A nanobody against the mannitol-specific phosphotransferase enzyme IIA component

A surface that mixes hydrocarbon side chains with charges and exposed backbone poses a double problem: a partner must cover the nonpolar patches without stranding polar groups away from water. The site considered here, on the mannitol-specific phosphotransferase enzyme IIA component from Bacillota, was such a surface, formed from helices and loops. All structures and binding outcomes below were computed, and none was measured.

The target sequence was: MEVLTADNVMLGLPSEERFEAIKRVGKKLVENGYVEEQYIEGMIKREEDISTYIGNGVAIPHAVSEYVKYIKGSGIVIAQYPQGVDFGAGKAYLVIGIAGKGDEHMNILSKIAIVCSEIDNVKKLVSAKDPEEVINTIEREVL

The starting nanobody was: QVQLQESGGGLVQAGGSLRLSCAASGNIRVMAAMGWYRQAPGKEREFVAAIFGSGRTVYADSVKGRFTISRDNAKNTVYLQMNSLKPEDTAVYYCASLFDAYWGQGTQVTVSS

The predicted pose of the binder on its target:
């Protein structure tokens, strides 16, 4: 099961409320076979507890540990919001839904956080017009 | 399993500095992504800063240039150096593990004018 494919990338989305954005990336994780529907509830509870906004225009919705049992495989879904989604402390122009199975959980989250800690990478991802540009930016940084 | 314990808060005059500490005990996986959040009375808890296992850091726009997050892996401790403090920085500051959503009891920072 591939962690990130072109089918996992949604570009040019209109702004929406942050919990709707979380549900959108969660539903894409379900549709692409990475998680069961119940994982979305875990993503919402995680955001309600400690926000998954990590600065630099990026949020990384993922579920709390008791919902890990609903992960079928490791995957990343990327939603690009050119006008941003208000996450409280700032706008997220990238909302990245993450499911990490077993030991991959921390590795996937760390990889995404490293990529997004560099503002130039975030700018490239926000301006991307092609899912392959998104994939290449992420793979170049961590490979 | 994981405990996060903040210290170093207090009362400081505007323009002053404080250094917060967060000691983590338990599973060392939490050090993969540690951060600080803050909550002022009547407001939502907001992101302040994060440091990742690679050493890379991210800051909220409101604190860039004034706050510095760092860590000491030997002590499993994360620090927040807060300079040029303003009254609007007044809040309870929470240490958190960003990937596993553990967080401490908080430490009060009060900045007087």
């Amino acid at each position: 099961m591939e962690v990130l494919t072109a089918d996992n990338v949604m570009l040019g989305l209109p702004s929406e409320e942050r919990f709707e954005a979380i549900k959108r990336v969660g539903k894409k994780l379900v549709e692409n076979g990475y998680v069961e529907e119940q994982y979305i509830e875990g993503m919402i509870k995680r955001e309600e507890d400690i926000s998954t906004y990590i600065g630099n225009g990026v949020a990384i919705p993922h579920a709390v540990s008791e919902y890990v049992k609903y992960i079928k495989g490791s995957g990343i879904v990327i939603a690009q919001y050119p006008q941003g989604v208000d996450f409280g402390a700032g706008k997220a122009y990238l909302v990245i839904g993450i499911a990490g199975k077993g030991d991959e959980h921390m590795n996937i989250l760390s990889k995404i956080a490293i990529v997004c800690s560099e503002i130039d990478n975030v700018k490239k991802l926000v301006s991307a017009k092609d899912p392959e540009e998104v994939i290449n930016t992420i793979e170049r940084e961590v490979l | 399993q994981v405990q996060l314990q903040e210290s170093g808060g207090g009362l400081v005059q505007a323009g002053g500095s404080l250094r917060l500490s967060c000691a983590a005990s338990g599973n060392i996986r939490v050090m993969a992504a540690m951060g600080w959040y803050r909550q002022a009375p009547g407001k939502e808890r907001e992101f302040v800063a994060a440091i990742f296992g690679s050493g890379r850091t991210v800051y909220a726009d409101s604190v860039k240039g004034r706050f510095t997050i760092s860590r000491d892996n030997a002590k499993n401790t994360v620090y927040l150096q807060m300079n040029s403090l303003k009254p609007e920085d007044t809040a309870v500051y929470y240490c958190a593990s960003l990937f596993d959503a553990y967080w401490g009891q908080g430490t009060q920072v009060t900045v007087s004018s």

Both chains were numbered sequentially, without an antibody numbering scheme. In the starting model, the nanobody's framework residues Tyr37 and Trp103 lay against target Ile50, Phe47 covered target Tyr53, Ile54 and Gly55, and Glu44 formed a salt bridge with target Arg18. Its CDR2 and CDR3 loops met the helical stretch from target Met106 to Ser117. Each round made substitutions in the template, the best nanobody so far.

The first round put threonine in place of Ser54 and asparagine in place of Arg56, both in CDR2. Both original residues touched target Ile114, and the arginine also reached target Ser117 and formed a salt bridge with Glu118. The variant scored below the template. It could not be placed reliably on the target, so neither substitution could be singled out.

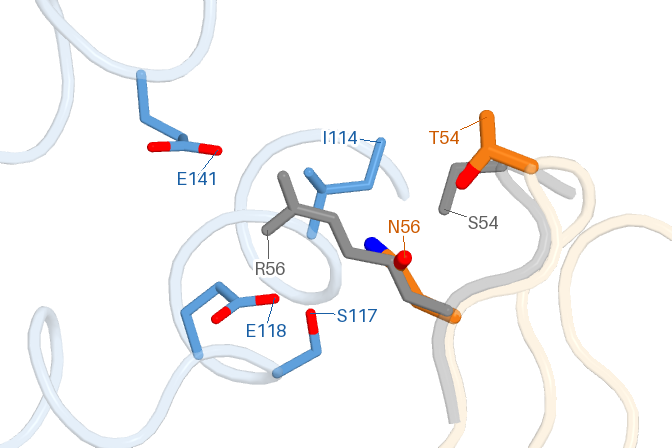
Asn56 and Thr54 are laid onto the earlier pose near target Ile114, Ser117 and Glu118, with old side chains gray, new ones orange and target residues blue. Each close-up shows one of several predicted models, with close polar atoms joined by dashes; the description keeps to bonds found in a majority of the models.

Next came isoleucine in place of Ala32 in CDR1 and tryptophan in place of Leu98 in CDR3. The alanine grazed target Met106 and Ser110, while the leucine's backbone hydrogen-bonded to target Arg46. Predicted binding was greatly reduced. No dependable pose emerged, though two larger side chains may have crowded the interface.

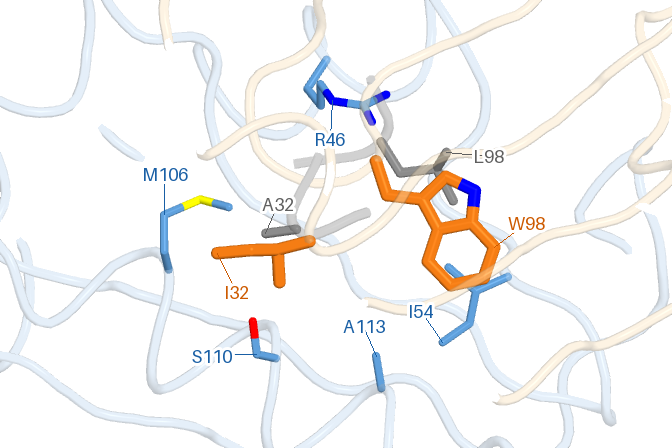
Trp98 and Ile32 are shown with target Arg46, Ile54, Met106 and Ser110.

The third round tried methionine in place of Arg56 and histidine in place of Phe99. Arg56 held its salt bridge, and Phe99, in CDR3, nestled among target Ile60, Met106, Leu109 and Ser110, with a backbone hydrogen bond to His62. The pair scored below the template. Its pose was uncertain, but a polar imidazole plausibly suited that largely nonpolar pocket less well than a phenyl ring.

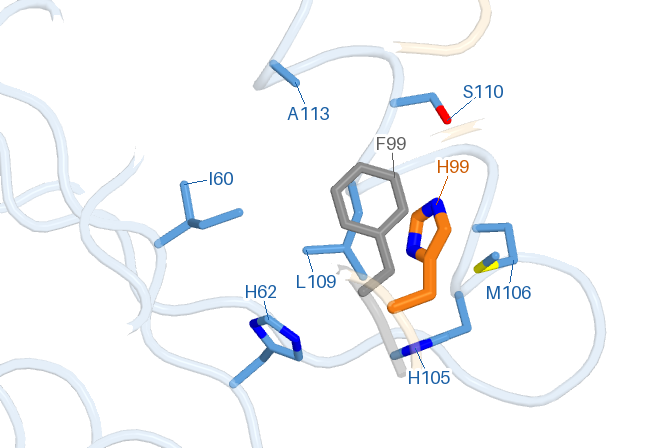
His99 is laid onto the earlier pose among target Ile60, His62, Met106 and Leu109.

Lysine in place of Phe52, a CDR2 residue resting on target Ala113, was combined with glutamine in place of Arg56, beside target Ile114. This design scored far below the template. The model found no convincing arrangement, perhaps because a flexible, charged chain made a poor cover for alanine's methyl group.

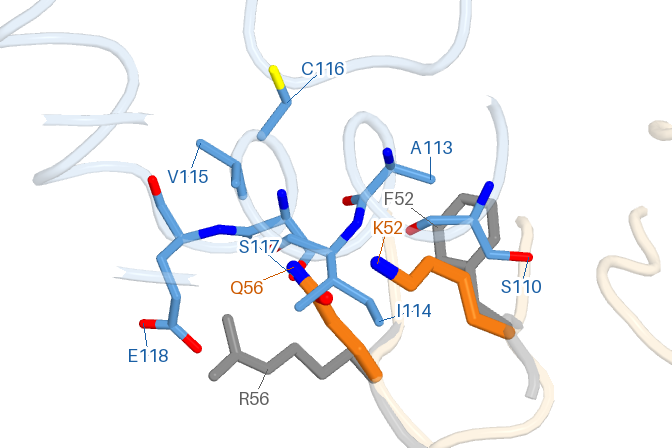
Gln56 and Lys52 are laid onto the earlier pose near target Ala113, Ile114 and Glu118.

The fifth round introduced phenylalanine in place of Ser54 and tyrosine in place of Arg56, the two residues against target Ile114. Predicted binding was reduced. Aromatic rings can pack well on isoleucine, but the complex was too uncertain to show whether these did.

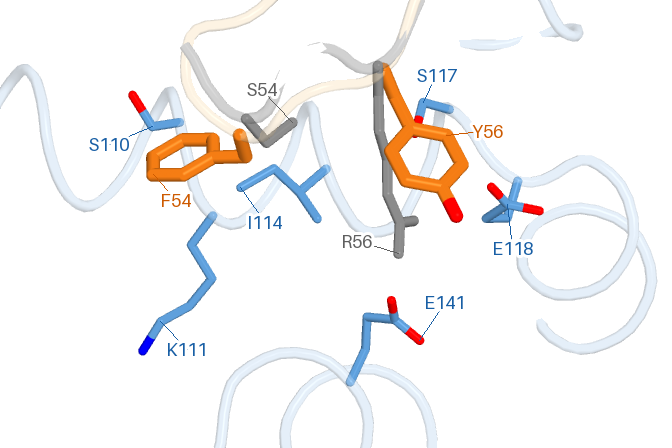
Tyr56 and Phe54 are laid onto the earlier pose near target Ile114, Ser117 and Glu118.

Tryptophan then went in place of both Leu98 and Phe99, whose backbones bonded to target Arg46 and His62, respectively. The result fell far below the template. No trustworthy pose was obtained, and adjacent indoles may have been too bulky for the loop to sit as before.

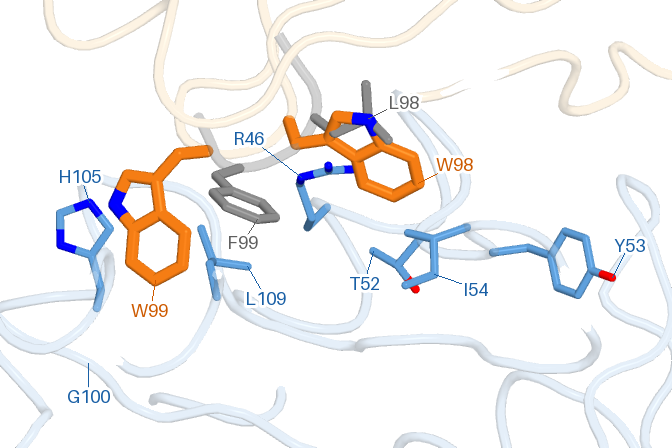
Trp99 and Trp98 are shown with target Arg46, Ile54, His105 and Leu109.

The seventh round paired tryptophan in place of the pocket residue Phe99 with leucine in place of Ala101, which lay against target Arg46. Predicted binding was sharply reduced. The pose was again unresolved, leaving excess bulk in CDR3 a reasonable but unproven explanation.

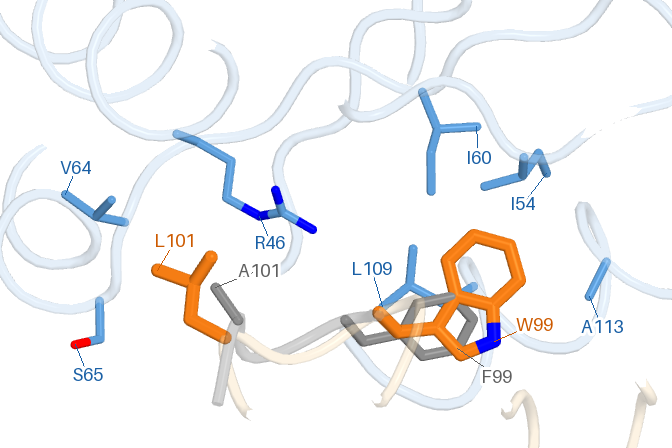
Trp99 and Leu101 are shown with target Arg46, Ile60, Val64 and Leu109.

The eighth round placed threonine in place of Arg29 in CDR1 and glutamate in place of Tyr102 in CDR3. The old residues only brushed target Met106 and Ile50, respectively. This variant scored above the template and replaced it. The new side chains remained just as peripheral, but the framework's contacts shifted: Tyr37 now touched target Ala89, and Phe47 made a backbone-to-backbone hydrogen bond with it. Tyr37 lost its bond to the backbone of target Ser51, and Arg56 lost its salt bridge, which was evidently dispensable. The gain may have come indirectly, from a different seating of the framework.

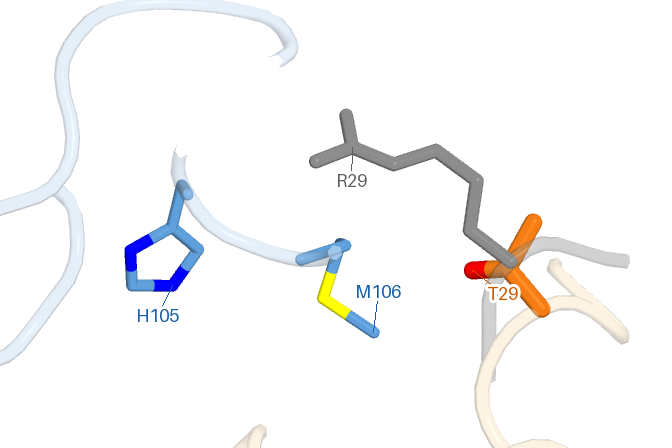
Thr29 is shown with target His105 and Met106.

Tyrosine in place of Phe52 followed, together with histidine in place of Tyr59. Phe52 by now touched target Ala113 and Ser117, while Tyr59, also in CDR2, had no lasting contact. Predicted binding was improved, and both substitutions entered the template. Tyr52 kept a ring on target Ala113 but no longer packed against Ser117, His59 stayed clear of the target, and Ser54 drew back from target Ile114. These contacts did not explain the gain.

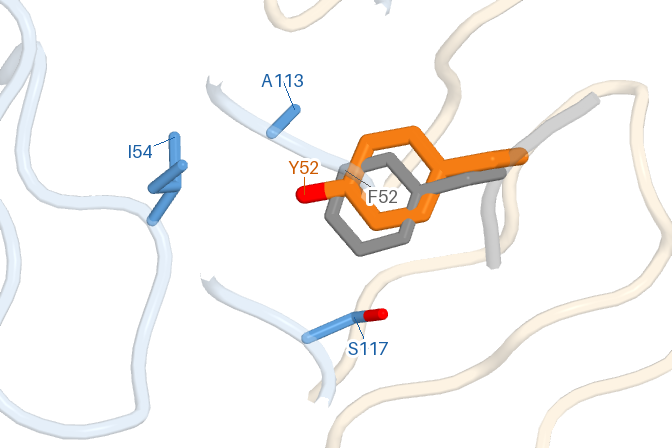
Tyr52 is shown with target Ile54, Ala113 and Ser117.

The tenth round tested threonine in place of Ser97, which skimmed target Arg46 from CDR3, and leucine in place of Phe99, whose contacts now included target Ala113. The design scored below the template. Thr97 made no steady contact. Leu99 kept the backbone bond and touched target Met106, Leu109 and Ser110, but missed Ile60 and Ala113. It probably filled the pocket less completely, despite new contacts from Tyr52 to target Ser117 and Asp100 to target Met106.

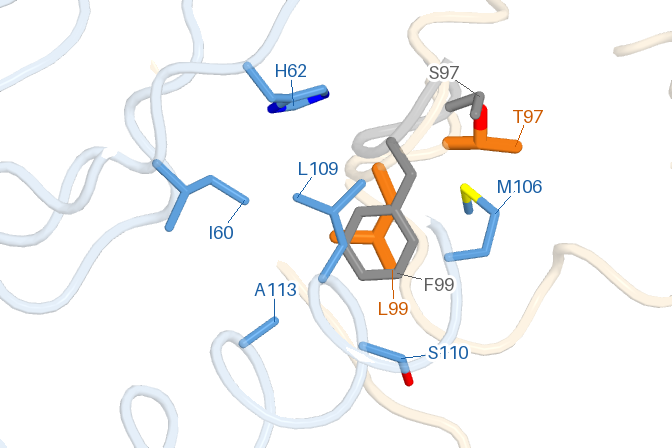
Leu99 and Thr97 are shown with target Ile60, His62, Met106, Leu109 and Ala113.

Leucine in place of the pocket's Phe99 was then joined by glutamine in place of Ala101, the neighbor of target Arg46. Predicted binding was greatly reduced. Leu99 again fell short of target Ile60 and Ala113, while Gln101 left Arg46 to touch target Val64 and hydrogen-bond to Ser65. The backbone bond to target Arg46 passed from Leu98 to Asp100, and in CDR2, Tyr52 gained a bond to the target backbone as Arg56 lost one. The new hydrogen bonds apparently could not compensate for an underfilled pocket and a rearranged loop.

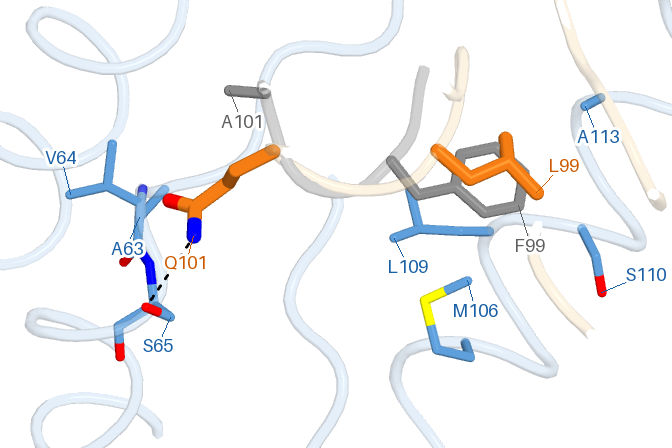
Leu99 and Gln101 are shown with target Val64, Ser65, Met106 and Leu109.

In the twelfth round, aspartate went in place of Ser97 and methionine in place of Asp100. The serine lightly touched target Arg46, and the original aspartate grazed target His105 and Met106. The variant scored far below the template. Asp97 formed no salt bridge or other steady contact, Met100 only skirted target Met106, and Tyr52 regained target Ser117. Such small differences hardly accounted for the loss, which may have reflected a role for the old residues in shaping CDR3.

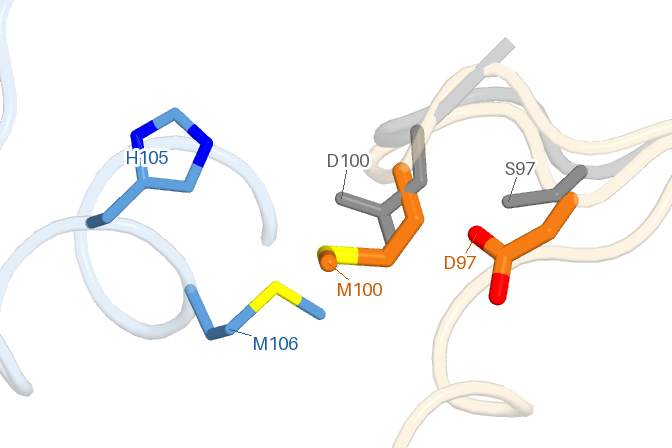
Met100 and Asp97 are shown with target His105 and Met106.

Glutamate in place of Tyr52, on target Ala113, was tried with tyrosine in place of Leu98, which now touched target Ile54 as well as bonding to Arg46. Predicted binding was much reduced. Without a reliable pose the cause remained open, although a charge at 52 and a large ring at 98 had each accompanied earlier losses.

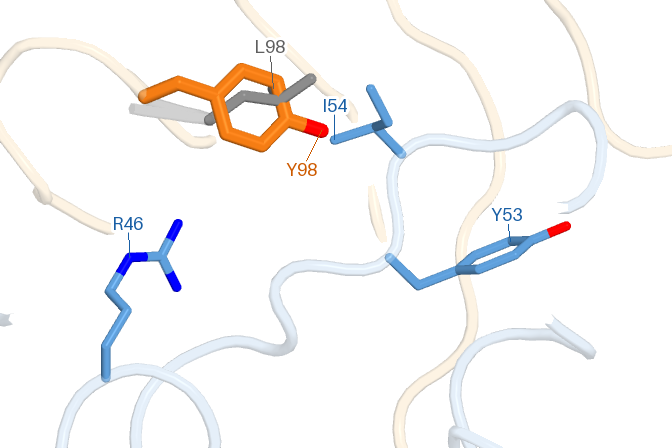
Tyr98 is laid onto the earlier pose near target Arg46, Tyr53 and Ile54.

The fourteenth round used tyrosine in place of Ser54, now only just reaching target Ile114, and leucine in place of Ala101, against target Arg46. It scored far below the template. The complex was poorly defined, but every enlargement of Ala101 had come with a large loss, suggesting little room there.

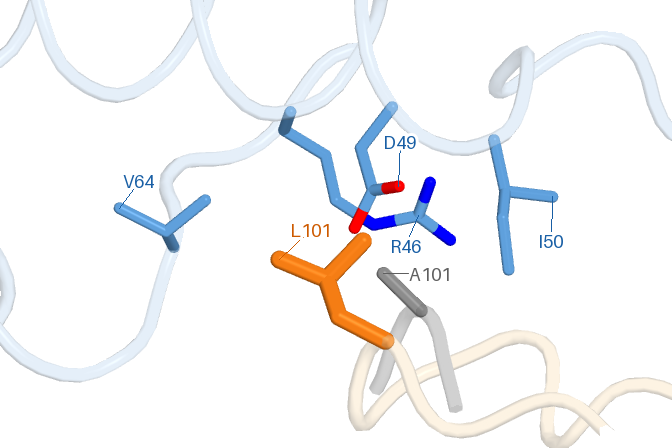
Leu101 is shown with target Arg46, Asp49, Ile50 and Val64.

Leucine was next put in place of both Tyr52, which covered target Ala113, and Ser97, at the edge of target Arg46. Predicted binding was strongly reduced. No credible pose resulted; position 52 may have needed a flat ring, or position 97 a small side chain.

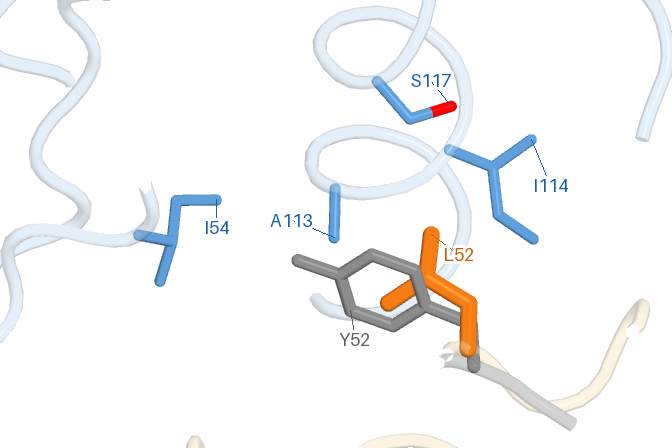
Leu52 is laid onto the earlier pose near target Ile54, Ala113, Ile114 and Ser117.

The sixteenth round brought serine in place of Gly53 and histidine in place of Arg56. The glycine, in CDR2, had no stable contact, whereas the arginine lay on target Ile114 and Ser117 and hydrogen-bonded to the Ile114 backbone. The variant scored above the template, and both substitutions were kept. Ser53 did not engage the target, and His56 retained only the packing on Ile114. Since contacts were lost, any benefit may have come from a less flexible loop, with credit assignable to neither substitution alone.

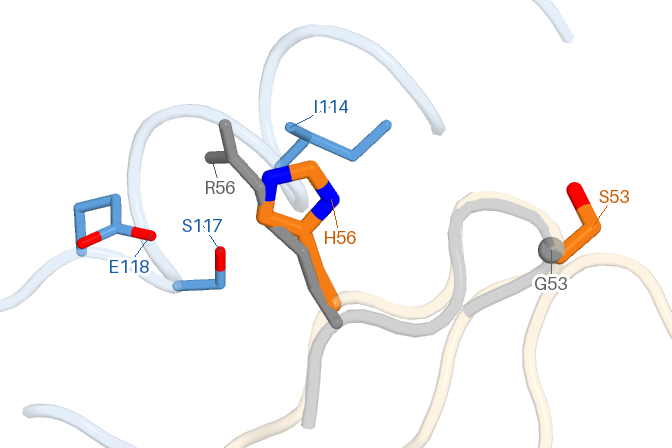
His56 and Ser53 are shown with target Ile114, Ser117 and Glu118.

That design was the best overall. It carried Thr29, Tyr52, Ser53, His56, His59 and Glu102, scored far above the starting nanobody and had a confidently predicted interface.

Its sequence was: QVQLQESGGGLVQAGGSLRLSCAASGNITVMAAMGWYRQAPGKEREFVAAIYSSGHTVHADSVKGRFTISRDNAKNTVYLQMNSLKPEDTAVYYCASLFDAEWGQGTQVTVSS

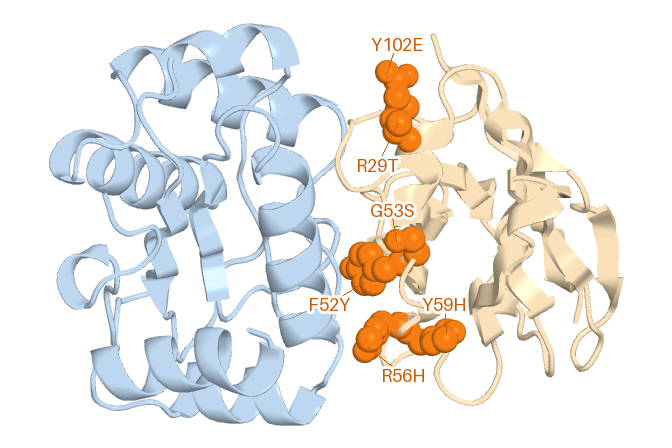
The whole final complex is shown with the target pale blue, the nanobody pale orange and the side chains that differ from the start as orange spheres.

The predictions favored a binder that kept Phe99 in the pocket of target Ile60, Met106, Leu109, Ser110 and Ala113, with backbone bonds from nanobody positions 98 and 99 to target Arg46 and His62. They favored leucine at 98, small residues at 54, 97 and 101, and an aromatic ring at 52 over target Ala113. Histidine at 56 sufficed against target Ile114, with no salt bridge. Positions that were never varied carried much of the rest: Tyr37 and Trp103 on target Ile50, Phe47 on target Tyr53 to Gly55 and Ala89, Val58 on target Gly55, Asn56 and Ser117, and Glu44 paired with target Arg18.

Because substitutions always came in pairs, these preferences remained inferences. The models disfavored added bulk from nanobody position 97 to 101, a smaller or more polar residue at 99, and a charged or aliphatic one at 52. They rewarded designs that preserved this core and varied its margins.